# Interface chemistry of a helical minibinder against a bacterial STAS-like domain-containing protein

The surface covered by the binder is a largely helical stretch near the C-terminus of its target, a bacterial STAS-like domain-containing protein, together with a small patch from earlier in the chain. It mixes aliphatic and aromatic side chains with polar and charged ones. The binder, 78 residues long, lays two helices against it.

Target sequence: MTNMGEPFKINIFNVINSPFCIAPEDGHKIYELIVGALKEDKPVQLSFLNITMVITAFLNEAIGVLYKDFTPEMIDKIEYLDVSEDLRESFDASLDKVKSGAPIYYRHQQELDESTENILGE

Starting binder sequence: SLTERDRNIIAAIEFLQDELMGLIPSYRSIKSEAREAERSGNTAEAARLRRMLSFYKPSIARLLRRYDMVVKLFFHVD

Predicted starting complex, target first:
């Protein structure tokens, strides 16, 4: 059963002022909005209305980084709306790639960063 | 849905993580034993353990370089 409270809808075009989901810094803007909503237990909807290109680097910065601090169960509830027919196949492939790889990458990343910095810095 | 290339890259990430996660406790354990040998005055054992430790930093650095490269291949290539 979904949370019946008002979902937090993010219109990506309006946030990044571009039809192109390419730049990692634009992905980071979307990430920050998602983090805010997830911390308040709000359902999240990402609208791709007027978006004509999405690459993996953008999705990694917007979605992949969420796996650092949020569970797959929370992240998998995010809805992806208004993806054009022309983008559907490539978007699904890129999102699947991020969702498959990011949990593995972030599984130990903080511990690895801290430990290796300590050891190599001695 | 994932390509064979993508699956192989993810497997390489996981393998390199596991190698690094194995080396770190081994380094710390050997370092602890070296400190104990030094404290006990066992200088021959301390020297042996310190020589073993000298191989760990280059190995960790080498694995980290490979890991960073593989991660970039996965997350930054379309």

All structures and binding effects described here are computed predictions, and experiments might show something different. Edits are made only in the binder. Each mutant is compared with the parent sequence, meaning the best design so far, and its edits are carried forward only where stated.

## 1. Position 60

The binder bearing leucine in place of Ile60 is predicted to stick to the target far less well than the parent sequence. Ile60, in the second helix, rests against target Thr116, Ile119 and Leu120, whereas the mutant cannot be placed reliably on the target. Since the two side chains share size and hydrophobicity, the β-branched shape of isoleucine probably matters here.

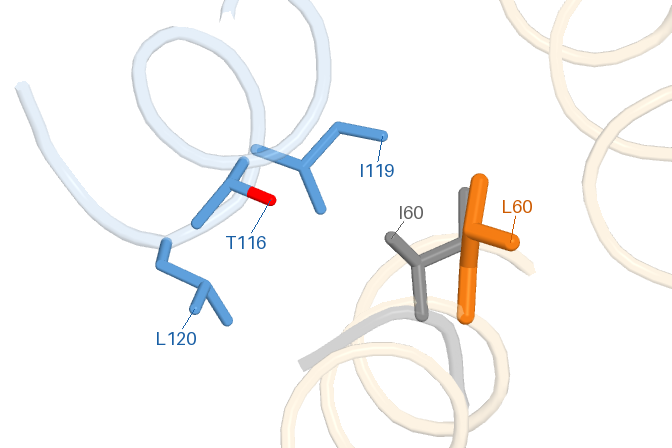
Leucine (orange) in place of Ile60 (gray), with target Thr116, Ile119 and Leu120 in blue. In every panel, a dashed line is a polar contact in that particular model; only those that persist from model to model count as bonds in the text.

## 2. Position 10

With leucine in place of Ile10, the computed verdict is improved binding. This first-helix position keeps its contacts with target Ser100 and Gly101 and now also reaches Ile104, while binder Tyr67 gains contact with target Leu112. Leucine branches farther from the backbone, which plausibly brings a methyl group within reach of more nonpolar surface. This mutant becomes the parent sequence.

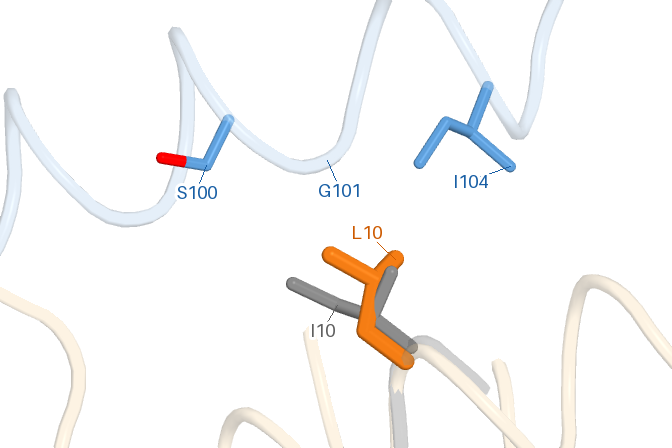
Leucine in place of Ile10, beside target Ser100, Gly101 and Ile104.

## 3. Positions 74 and 78

The prediction for aspartate in place of Phe74 and serine in place of Asp78 is a large loss of binding. In the parent, Phe74 of the second helix covers target Lys97 and Gly101, and the terminal Asp78 touches target Ile55 and hydrogen-bonds to Thr56. No dependable arrangement emerges for the mutant. Both aromatic packing and polar anchoring may suffer, but their shares cannot be separated here.

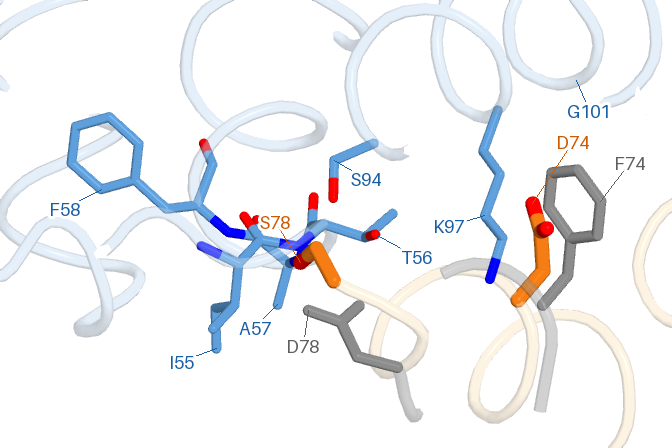
Aspartate in place of Phe74 and serine in place of Asp78, overlaid on the parent complex near target Ile55, Thr56, Lys97 and Gly101.

## 4. Position 21

All told, the mutant with serine in place of Met21 is expected to bind far more weakly. Met21 extends from the first helix across target His108, Glu111 and Leu112, and without it the binding geometry is uncertain. Serine is presumably too short and polar to cover this patch.

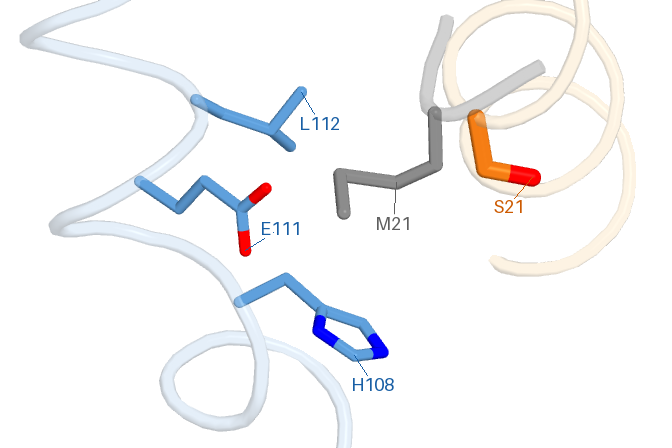
Serine in place of Met21, overlaid on the parent complex near target His108, Glu111 and Leu112.

## 5. Positions 10 and 67

The modelled effect of tyrosine in place of Leu10, with methionine in place of Tyr67, is strongly negative. Leu10 fits against target Ser100, Gly101 and Ile104, while Tyr67, in the second helix, lies against target Tyr105 and Leu112 and hydrogen-bonds to Gln109. The mutant has no well-defined placement. Crowding at position 10, loss of the ring at 67, or both could be responsible.

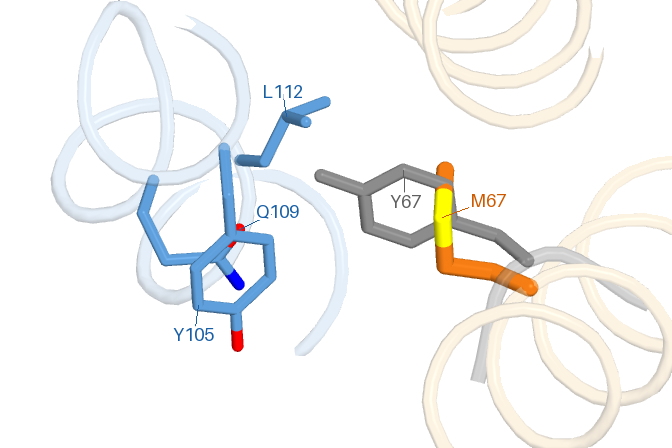
Methionine in place of Tyr67, overlaid on the parent complex near target Tyr105, Gln109 and Leu112.

## 6. Position 78

The binder bearing only serine in place of Asp78 is predicted to hold the target less well than the parent sequence. Serine still touches target Ile55 but loses the hydrogen bonds to the backbone and side chain of Thr56. Its short hydroxyl-bearing side chain apparently cannot supply an acceptor where that threonine needs one.

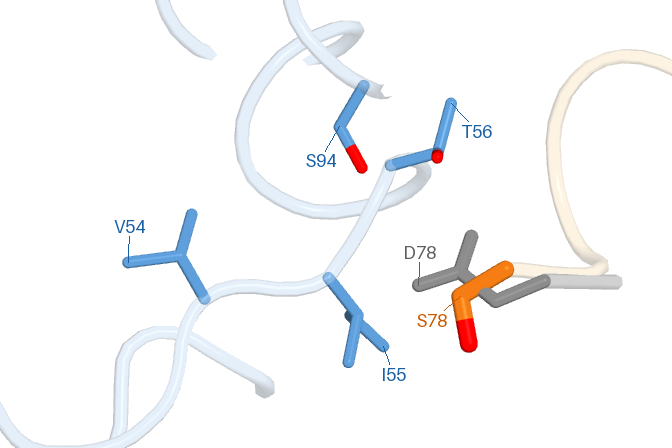
Serine in place of Asp78, beside target Val54, Ile55, Thr56 and Ser94.

## 7. Position 1

If asparagine is introduced in place of Ser1, predicted binding stays about the same. The N-terminal residue hydrogen-bonds to target Asp96 through its own backbone in both designs, which probably explains the tolerance. Binder Gln17 loses its bond to the backbone of target Tyr105 without evident cost.

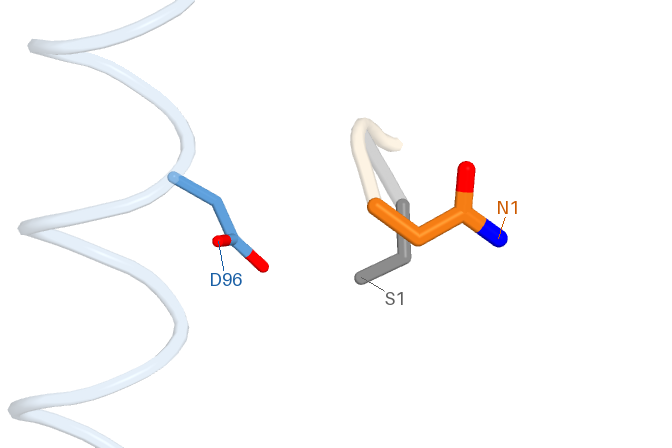
Asparagine in place of Ser1, beside target Asp96.

## 8. Positions 27 and 74

The computed result for arginine in place of Tyr27 and tryptophan in place of Phe74 is a loss of binding. In the first helix, Arg27 still contacts target Ile119 but exchanges packing and a hydrogen bond with Glu122 for a salt bridge. Trp74 still covers target Lys97 and Gly101, though its backbone no longer bonds to the lysine.

Binder Glu14, Arg28 and Tyr67 also lose interactions with target Ile104, Ser115 and Tyr105, respectively. Such scattered losses suggest a shift in seating, which either edit could cause.

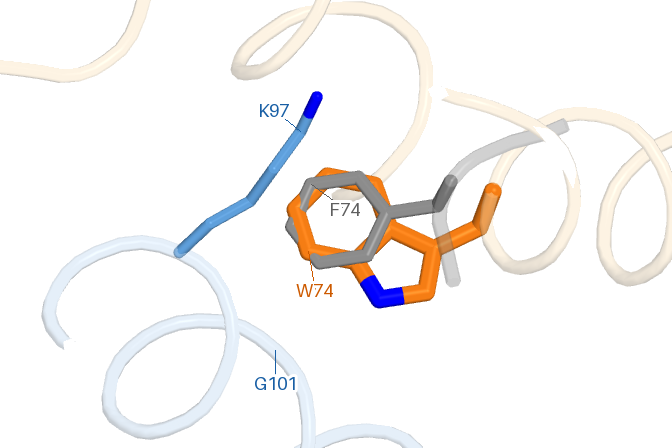
Tryptophan in place of Phe74, beside target Lys97 and Gly101.

## 9. Positions 14 and 67

Overall, the mutant with glutamine in place of Glu14 and histidine in place of Tyr67 is modelled as binding much more weakly. Glu14, in the first helix, leans on target Ile104 and forms a salt bridge with Arg107, while Tyr67 spans target Tyr105, Gln109 and Leu112. The mutant complex is too uncertain to interpret. One edit removes a charge and the other supplies a smaller, more polar ring, and either might do the damage.

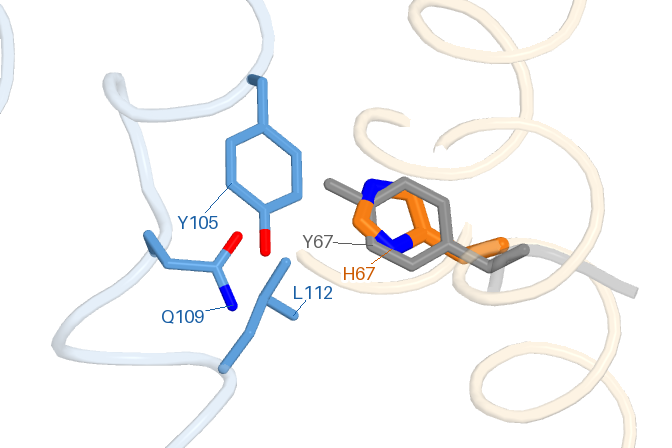
Histidine in place of Tyr67, beside target Tyr105, Gln109 and Leu112.

## 10. Positions 2 and 57

The predicted effect of valine in place of Leu2 and tyrosine in place of Lys57 is severely negative. Leu2, in the N-terminal loop, contacts target Lys97 and Ser100. Lys57, in the second helix, runs along target Ile119 and engages Glu122 by a salt bridge and a bond to its backbone. The mutant finds no convincing placement, perhaps because both ends of the interface are disturbed together.

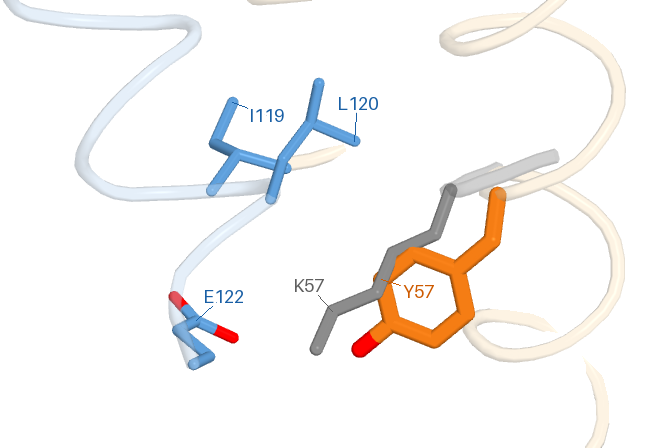
Tyrosine in place of Lys57, overlaid on the parent complex near target Ile119, Leu120 and Glu122.

## 11. Position 67

The binder bearing glutamine in place of Tyr67 is expected to stick far less well than the parent sequence. Its position on the target is unresolved. Glutamine could in principle hydrogen-bond to target Gln109, but it lacks the broad ring that meets Tyr105 and Leu112, so packing is probably the tyrosine's main contribution.

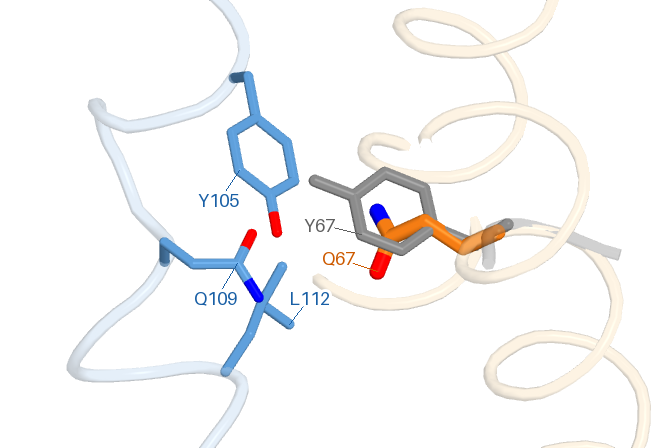
Glutamine in place of Tyr67, overlaid on the parent complex near target Tyr105, Gln109 and Leu112.

## 12. Position 14

With methionine in place of Glu14, the computed verdict is greatly impaired binding. Methionine could offer nonpolar contact to target Ile104 but cannot pair with Arg107, and no reliable complex results. A carboxylate seems to suit this site beside a positive charge, although that does not establish the salt bridge itself as essential.

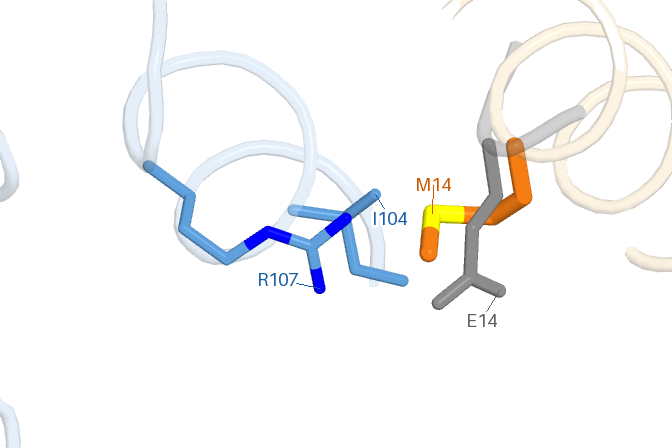
Methionine in place of Glu14, overlaid on the parent complex near target Ile104 and Arg107.

## 13. Position 17

The prediction for valine in place of Gln17 is a large loss of binding. From the first helix, Gln17 hydrogen-bonds to target Arg107 and to the backbone of Ile104 and Tyr105, and it touches His108. The mutant lacks a trustworthy binding mode, plausibly because valine has neither the reach nor the amide needed to engage that backbone.

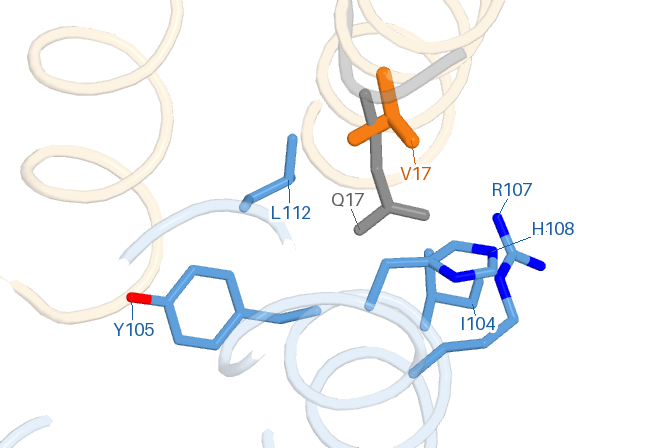
Valine in place of Gln17, overlaid on the parent complex near target Ile104, Tyr105, Arg107 and His108.

## 14. Position 17

The mutant with glycine in place of Gln17 is likewise computed to bind far more weakly. Glycine removes the side chain that bonds to the target, may loosen the helix, and leaves the placement uncertain. Taken with valine, it points to the missing glutamine interactions as a likelier cause than crowding.

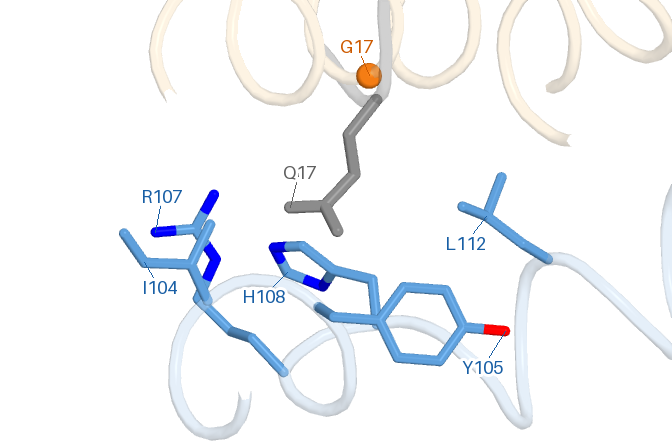
Glycine in place of Gln17, overlaid on the parent complex near target Ile104, Tyr105, Arg107 and His108.

## 15. Positions 21 and 64

The modelled effect of leucine in place of Met21 and lysine in place of Leu64 is strongly positive. Leu21 keeps contact with target His108 and Leu112 while giving up Glu111. In the second helix, Lys64 preserves the contact with target Thr116 and adds packing and a salt bridge with Asp113. Compact hydrophobic packing and the new charge pair may both help, but neither edit is tested alone.

Elsewhere, binder Gln17 gains contact with target Leu112, and binder Lys57 bonds to the backbone of target Ile119. The predicted gain comes even though binder Asp68 approaches the like-charged target Asp113, Glu14 and Gln17 lose their links to target Arg107, and Gln17 loses its bond to target Tyr105. Those polar links thus appear dispensable in this setting. Both edits enter the parent sequence.

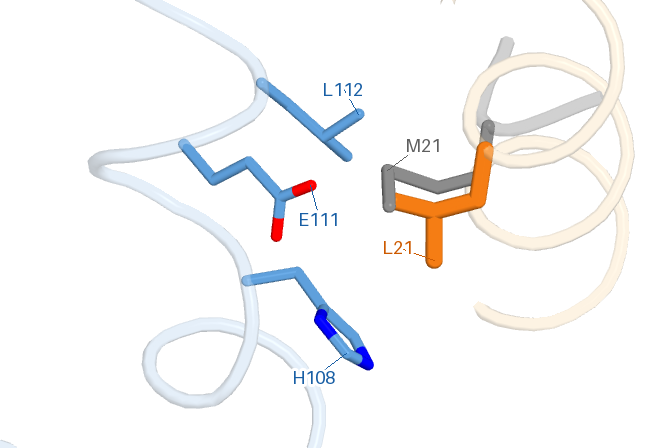
Leucine in place of Met21, beside target His108, Glu111 and Leu112.

## 16. Position 67

The binder bearing alanine in place of Tyr67 is predicted to hold the target far less well than the parent sequence. Alanine makes no lasting contact where the ring met target Tyr105 and Leu112, and binder Gln17 shifts from target Ile104 to the backbone of Tyr105. Tyr67 has no hydrogen bond to the target in this parent, which strengthens the inference that its packing is what counts.

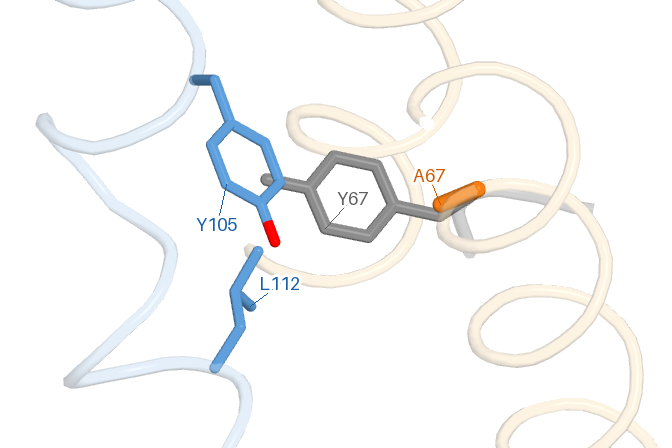
Alanine in place of Tyr67, beside target Tyr105 and Leu112.

## 17. Position 55

If glutamate is introduced in place of Phe55, computed binding is essentially unchanged. Neither side chain at this second-helix position makes persistent contact with the target, which probably explains why so large a chemical change is tolerated.

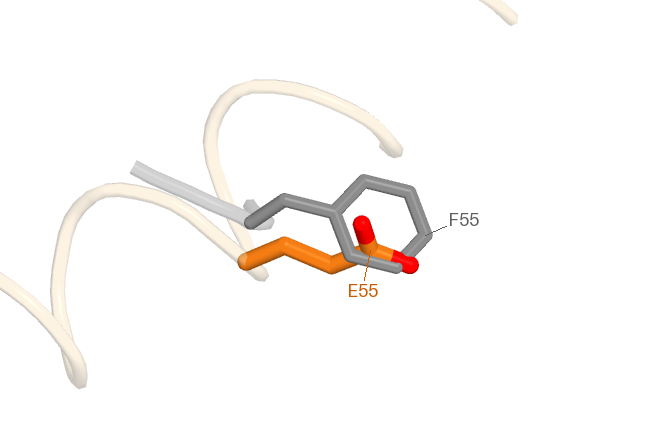
Glutamate in place of Phe55, with no target residue near enough to be drawn.

## 18. Positions 21 and 31

The prediction for isoleucine in place of Leu21 and alanine in place of Lys31 is a loss of binding. Ile21 touches target His108 but no longer Leu112. Farther along the first helix, Ala31 forfeits the salt bridge with target Glu122, and binder Tyr27 also loses hold of that glutamate. A new contact between binder His76 and target Ala57 evidently does not compensate. Either edit could account for the decline.

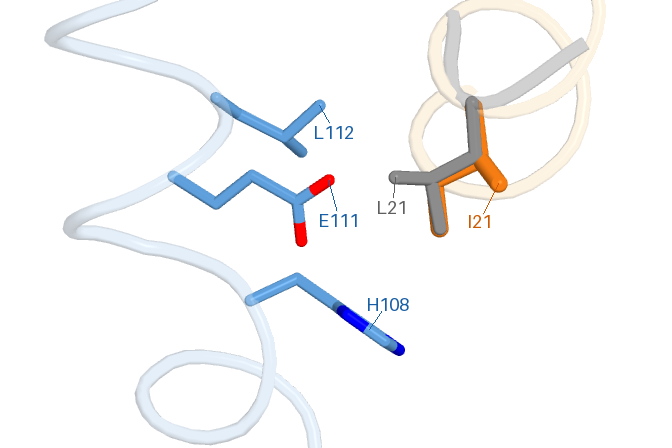
Isoleucine in place of Leu21, beside target His108, Glu111 and Leu112.

## 19. Positions 74 and 78

All told, the mutant with tyrosine in place of Phe74 and asparagine in place of Asp78 is expected to bind about as well as the parent sequence. Tyr74 retains the contacts with target Lys97 and Gly101 and adds a hydrogen bond to the lysine's backbone. Asn78 reproduces the interactions with target Ile55 and Thr56, suggesting that hydrogen bonding matters more there than charge. Binder Gln17 loses its packing against target Ile104, though the contacts leave unclear why the added bond brings no net benefit.

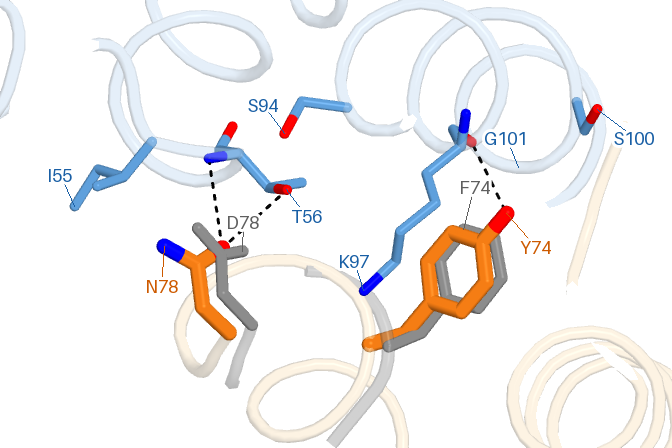
Tyrosine in place of Phe74 and asparagine in place of Asp78, beside target Ile55, Thr56, Lys97 and Gly101.

## The resulting design and the preferences of the target

The best design is mutant 15, which carries leucine in place of Ile10, leucine in place of Met21 and lysine in place of Leu64. It is predicted to bind far better than the starting design, and its interface is modelled with confidence.

Final binder sequence: SLTERDRNILAAIEFLQDELLGLIPSYRSIKSEAREAERSGNTAEAARLRRMLSFYKPSIARLKRRYDMVVKLFFHVD

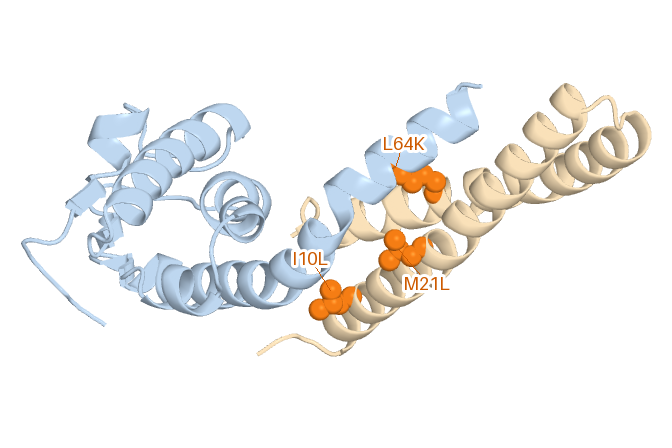
The whole final complex, with the target pale blue, the binder pale orange and the side chains that differ from the start as orange spheres.

The predictions favor a closely fitted nonpolar core: leucine at binder position 10 reaching target Ile104, leucine at 21 against target His108 and Leu112, isoleucine at 60 against target Ile119, and tyrosine at 67 across target Tyr105 and Leu112. At 74, phenylalanine or tyrosine appears suited to covering target Lys97 and Gly101. Binder Ile24, Val71 and Phe75 also line the interface but are untested.

Around this core, they favor glutamate at 14, glutamine at 17 for bonding to the target backbone, and aspartate or asparagine at 78 for target Thr56. Lysines at 64 and 31 complement target Asp113 and Glu122, and binder Tyr27 and Lys57 seem worth keeping, although the evidence for these four comes from paired edits.

The predictions disfavor removing the ring at 67, shortening the side chain at 17, putting methionine at 14, or putting serine at 21 or 78. They also argue against treating leucine and isoleucine as interchangeable, since the preferred branching depends on the site. Binder positions 1 and 55, where the side chains do not engage the target, appear the most open to change.